A surface that mixes aliphatic side chains with carboxylates poses a double problem: a partner has to cover the nonpolar groups while leaving the charged ones with water or polar company. The largely helical site on this DUF2789 domain-containing protein from Pseudomonadota was such a surface, and its partner was an 83-residue minibinder.

Target sequence: MEQPIHSLASLFKQLGLDADDASIDAFIAQHSPLPEGMKISEAPFWTPAQAALLKEEILEDADWAVVVDELNVRLHPQH

Starting binder sequence: SRRARIKLRIFEEILKVLRKAKKVMPGFKGFEELERLKPRVAEGDVSVNLNIMAVIYEMKKEKKLRKYAKEVRKLAREILRLN

Co-folded model of the target and the binder:
């Protein structure tokens, strides 16, 4: 494999969060919905290190784009 | 594993940059804070990237450390691509 396979679980591990399915679902339930127009990296529940990792590393990496979009959709389920 | 060895080598480069930063600003604690985490990098603990980002954040607050912060950021990105 030329590139690592990224998943929502692997994103949560990068962020220092419990990455099992139940923990991911609980995180999303706790924080969804984000205010309309709020970018996922601007959410108030990230620590400064988590926000910086998202903004400066993960969002600038195309390999993570699909996973980030999945999380973003789940955090913005409806308008 | 090969990825773990490569990540550890990159982490060692980060520590070299932080040692230089400490010489420029002796009160800077980023070198010691990350050096203790080297075994976790060797074990493949990807959450060490958060600790690296926290150190970069502190370095950016100091004008004299900004070039070192840029170097550390480039190296941290290389580790992230291997995770």
């Amino acid at each position: 494999m030329e590139q690592p396979i990224h998943s929502l679980a692997s994103l949560f591990k990068q962020l220092g969060l419990d990455a099992d399915d139940a923990s991911i679902d609980a995180f999303i339930a706790q924080h969804s919905p984000l205010p309309e127009g709020m970018k996922i990296s601007e959410a108030p529940f990230w620590t400064p290190a988590q926000a910086a990792l998202l903004k400066e590393e993960i969002l600038e990496d195309a390999d993570w784009a699909v996973v980030v979009d999945e999380l973003n959709v789940r955090l913005h389920p409806q308008h | 594993s090969r990825r773990a060895r490569i990540k550890l080598r990159i982490f060692e480069e980060i520590l070299k940059v932080l040692r230089k930063a400490k010489k420029v600003m002796p009160g800077f604690k980023g070198f010691e804070e990350l050096e203790r985490l080297k075994p976790r990098v060797a074990e493949g603990d990807v959450s060490v990237n958060l600790n690296i980002m926290a150190v970069i954040y502190e370095m950016k607050k100091e004008k004299k450390l900004r070039k070192y912060a840029k170097e550390v950021r480039k190296l941290a990105r290389e580790i992230l691509r291997l995770n």

All structures and binding outcomes were estimated by computation, and none was measured.

The starting binder engaged mainly through helices 3 and 4. On helix 3, V46 lay against target K13 and Q14, L50 against target L15, A49, Q50 and L53, and M53 against target A52, L53, E56 and E57. On helix 4, L80 met target Q14, E57 and I58. The binder's K60, R73 and R77 formed salt bridges with target glutamates. Each trial was made on, and compared with, the best design so far, called the reference.

Trial 1 combined R3K in helix 1 with R81I in helix 4, and predicted binding was essentially unchanged. R3 had rested on target P4, while R81 only grazed target P4 and D61. Neither new side chain could be placed reliably, and the reference stayed.

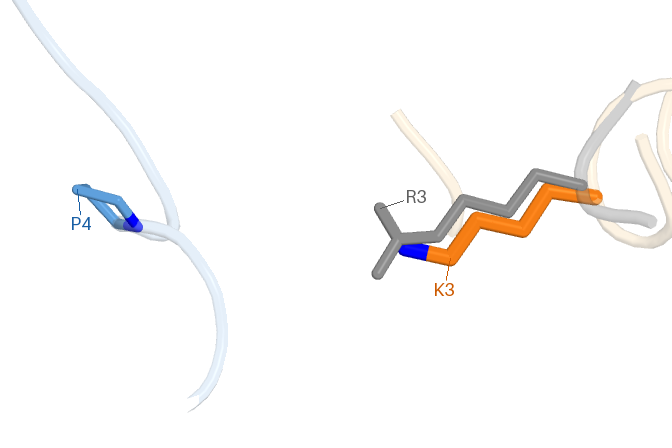
R3K near target P4, with the old side chain in gray, the new one in orange and the target in blue. Throughout, dashed lines are the polar contacts of just the one model drawn; a bond that most other predictions lack is treated as absent in the text.

Trial 2 made V46P and M53Y in helix 3, with a neutral predicted effect. Proline kept valine's contact with target K13 but not Q14. Tyrosine hydrogen-bonded to target E56 and E57 but gave up methionine's contact with target A52, and binder L80 lost target I58. Gains and losses may have cancelled, and neither replacement was kept.

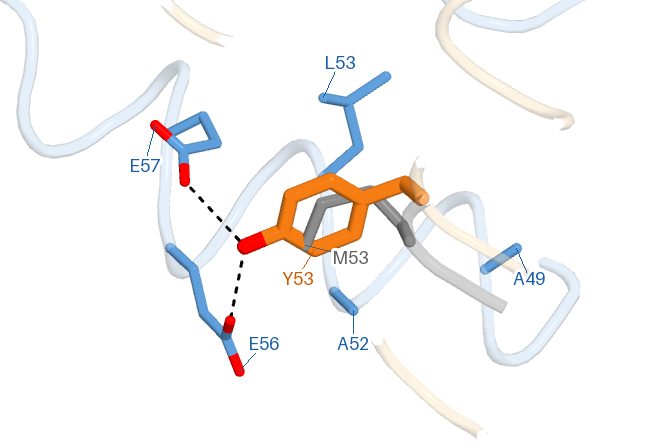
M53Y among target A52, L53, E56 and E57.

In trial 3, R77M in helix 4 and N83D at the C-terminus left computed binding about level. R77 had formed salt bridges with target E57 and E60 and a hydrogen bond to the E56 backbone, and N83 had hydrogen-bonded to target Q14. Their successors only brushed the target, suggesting that these polar links brought little net benefit. The reference stood.

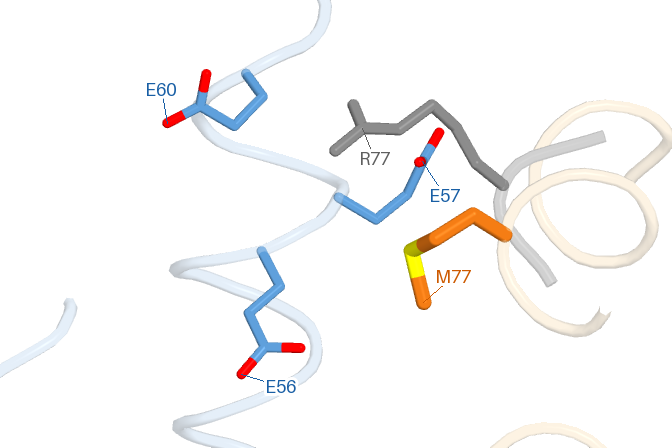
R77M beside target E56, E57 and E60.

Trial 4 introduced L50A in helix 3, and computed binding went down. The variant had no dependable modelled arrangement, but a methyl group probably could not fill the space leucine had occupied among target L15, A49, Q50 and L53. Leucine was retained.

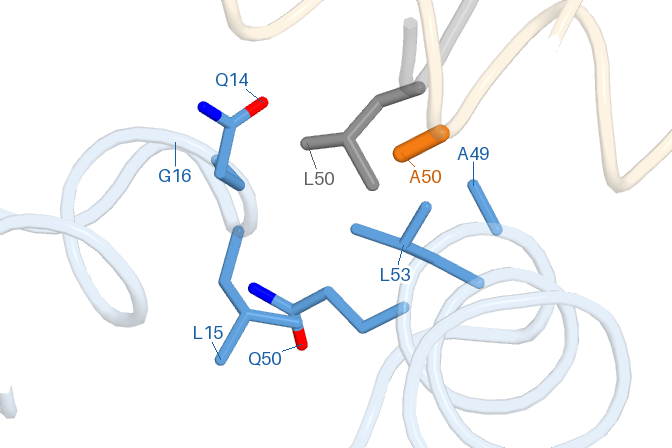
L50A facing target L15, A49, Q50 and L53.

Trial 5 paired M53Y with L80F, and predicted binding improved. Tyrosine preserved methionine's packing against target A52, L53 and E57 and added a hydrogen bond to E57. Phenylalanine kept leucine's partners and also reached target L53, D61 and W64, as a broad ring can when it spans aliphatic and aromatic neighbours. The neutral result with M53Y in trial 2 hinted that F80 mattered, but neither replacement was tested alone. Both entered the reference.

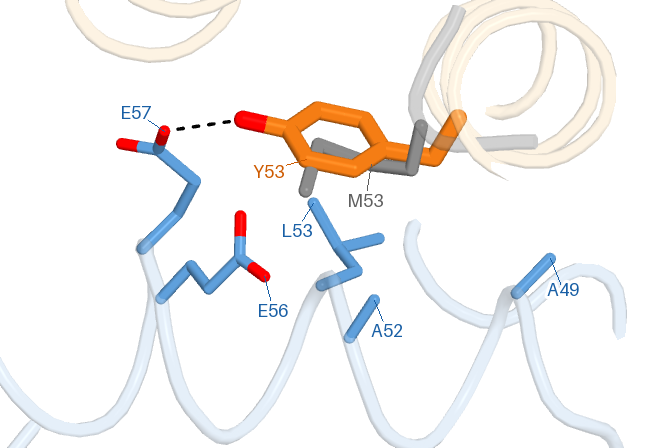
M53Y with target A49, A52, L53, E56 and E57.

With R77F and R81Y in helix 4, trial 6 gave a design less likely to bind, by the model. In the reference, R77 paired with target E57 and E60, and R81 now paired with target D61. The new contacts were uncertain, though bulky rings may have suited this acidic patch poorly. Both were dropped.

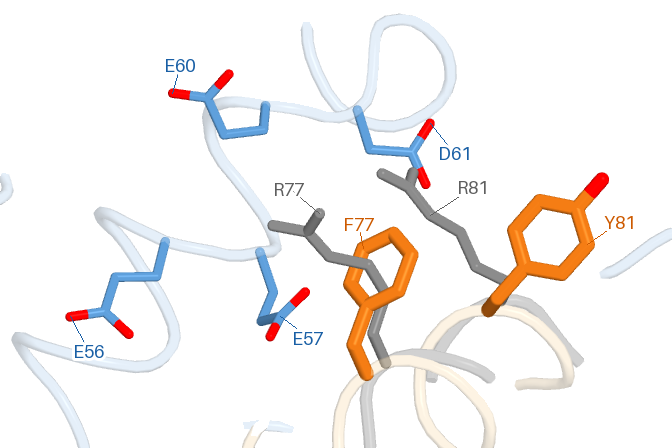
R77F and R81Y near target E56, E57, E60 and D61.

Trial 7 brought V46F in helix 3 and R73N in helix 4, and the predicted effect was negative. V46 had touched target K13, and R73 had formed a salt bridge with target E56. Crowding by the ring or loss of the ion pair could have been responsible, but no trustworthy geometry emerged to distinguish them. The reference was kept.

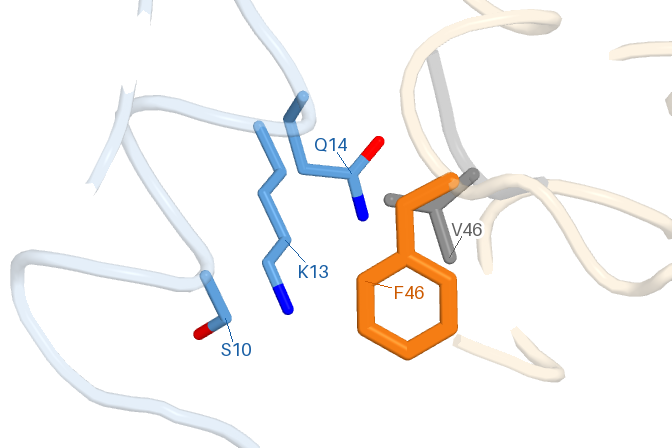
V46F beside target S10, K13 and Q14.

In trial 8, L50F and A54S in helix 3 reduced predicted binding and were discarded. Phenylalanine retained leucine's contacts with target L15, A49 and Q50 and added G16, while serine, like alanine, only skimmed target A49. Binder N49 also gained a hydrogen bond to target Q14. These contacts did not explain the decline.

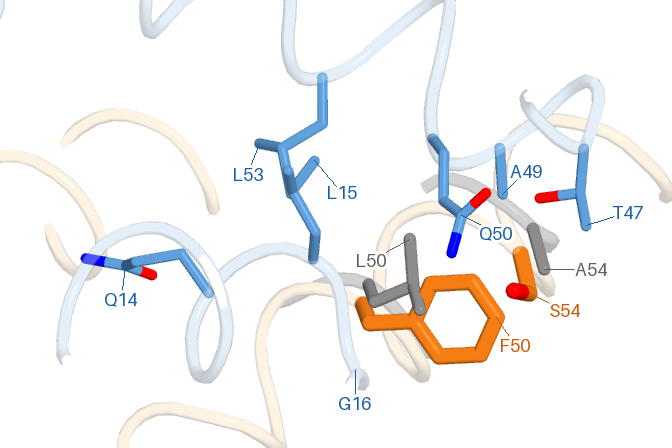
L50F and A54S near target L15, G16, A49 and Q50.

Trial 9 tested Y57I in helix 3, and computed binding went up. Tyrosine had leaned on target P48, whereas isoleucine met both P48 and A49. A compact, branched hydrocarbon plausibly fitted these small nonpolar residues better than a long phenol. I57 was carried forward.

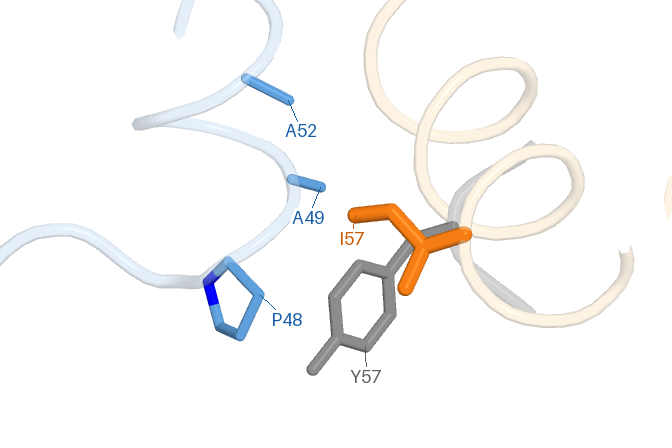
Y57I against target P48, A49 and A52.

Trial 10 made I57R at the same position, and computed binding fell sharply. Arginine still reached target P48 but lost A49, and binder Y53 lost target A52, although binder R73 gained a salt bridge with target E57. A long, charged side chain was probably costly against this nonpolar spot. Isoleucine stayed.

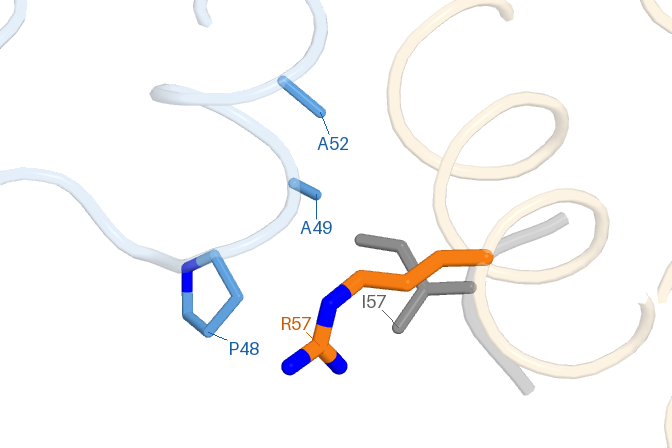
I57R against target P48, A49 and A52.

Trial 11 joined N49D in helix 3 to R77S in helix 4, with a positive predicted effect. N49 had lacked a persistent target partner, but aspartate hydrogen-bonded to target Q14, whose amide is a natural donor for a carboxylate. Serine exchanged arginine's salt bridges and backbone bond for a hydrogen bond to target E57. The credit could not be divided, though the R77 ion pairs again appeared dispensable. This design became the reference.

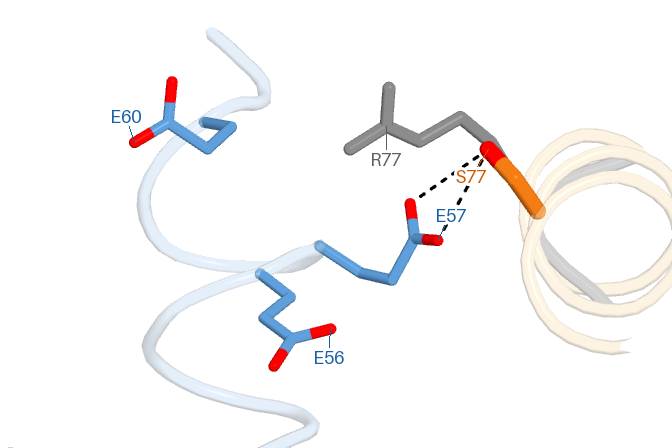
R77S beside target E56, E57 and E60.

After Y53H and K60G in helix 3, the design of trial 12 was less likely to bind, by the model. Histidine touched only target E57, losing tyrosine's hydrogen bond and its packing against target A52, L53 and E56. Glycine removed the salt bridge to target E56 and may also have loosened the helix. Either replacement could have caused the decline, and neither was adopted.

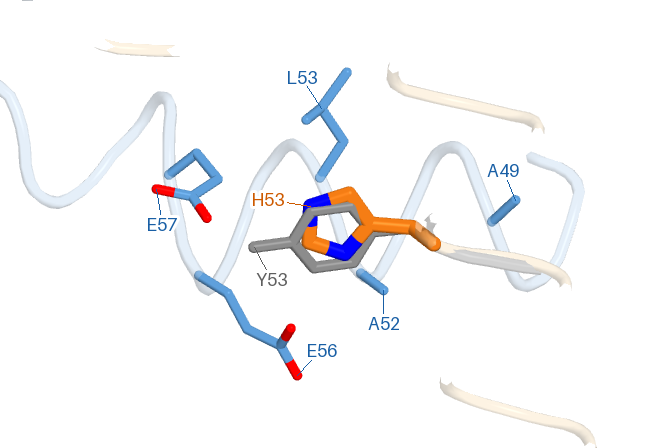
Y53H among target A52, L53, E56 and E57.

Trial 13 combined L50F with S77D, and predicted binding was greatly reduced. The model could not settle where the new residues lay. Phenylalanine may have fitted leucine's site poorly, while aspartate put a negative charge where serine had bonded to target E57, inviting repulsion. The reference remained.

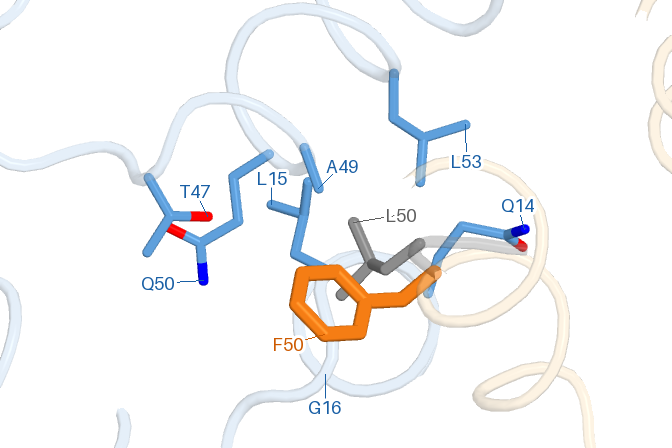
L50F facing target L15, A49, Q50 and L53.

Trial 14 made F31L in helix 2, and computed binding hardly moved. Neither side chain had a lasting contact with the target, consistent with a position outside the interface. F31 was retained.

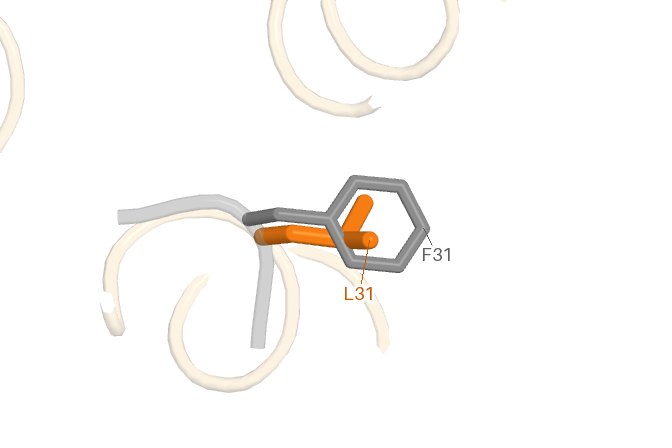
F31L in the binder, with no target residue near enough to be drawn.

For L50W in trial 15, the predicted effect was strongly negative. Leucine had nestled among target L15, A49, Q50 and L53, but tryptophan could not be positioned with confidence. Together with the alanine and phenylalanine variants, this suggested a site selective for size and shape. L50 stayed.

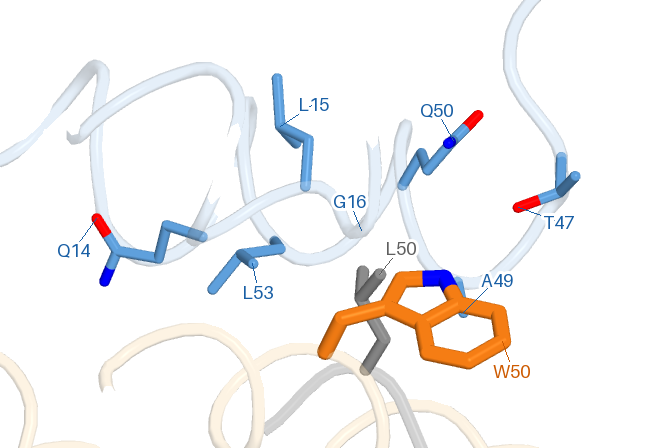
L50W facing target L15, A49, Q50 and L53.

Trial 16 placed V17I and K20E in helix 1, leaving predicted binding about the same. Neither position engaged the target steadily before or after, which probably explained why even a charge reversal made little difference. They were not carried forward.

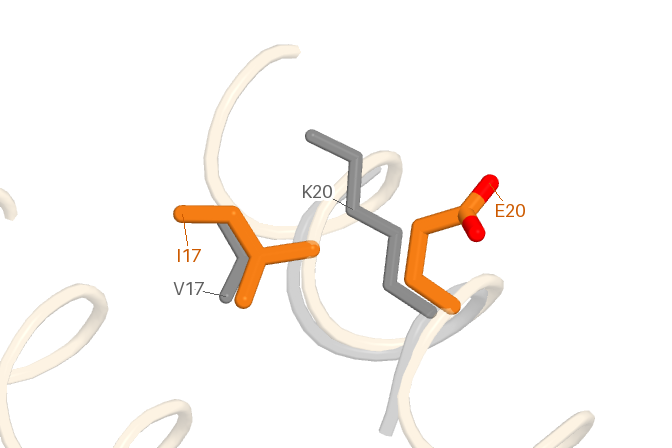
V17I and K20E in the binder, with no target residue close enough to show.

The best design was that of trial 11. It carried N49D, M53Y, Y57I, R77S and L80F, had a confidently modelled interface, and was predicted to be far more likely to bind than the start.

Final binder sequence: SRRARIKLRIFEEILKVLRKAKKVMPGFKGFEELERLKPRVAEGDVSVDLNIYAVIIEMKKEKKLRKYAKEVRKLASEIFRLN

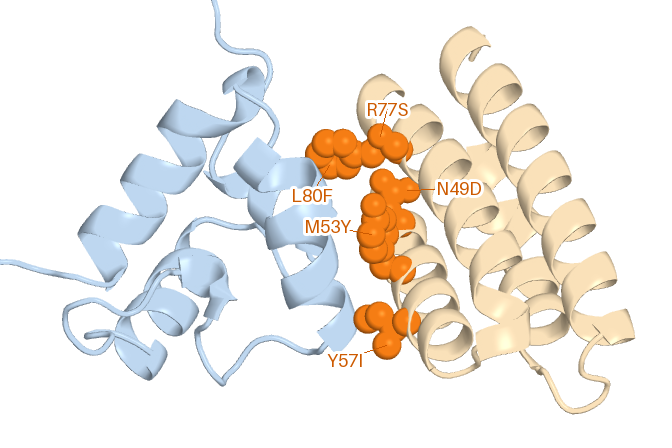
The whole final complex, with the target in pale blue, the binder in pale orange and the side chains that differ from the start as orange spheres.

The predictions favored a binder whose helices 3 and 4 presented a closely fitted nonpolar centre. That meant leucine at 50 against target L15, A49 and L53, and a compact aliphatic residue at 57 against target P48. It also meant the jointly introduced tyrosine at 53 and phenylalanine at 80, which both covered target L53 and E57, with F80 extending to target I58 and W64. Around this centre, the favored design offered polar partners: D49 and N83 for target Q14, K60 and R73 for target E56, and R73 and a small hydroxyl side chain at 77 for target E57.

The predictions argued most directly against shrinking or greatly enlarging binder residue 50 and against arginine at 57. On the weaker evidence of paired replacements, they also disfavored phenylalanine or aspartate at 77, phenylalanine at 46, histidine at 53, and removal of the positive charges at 60 and 73.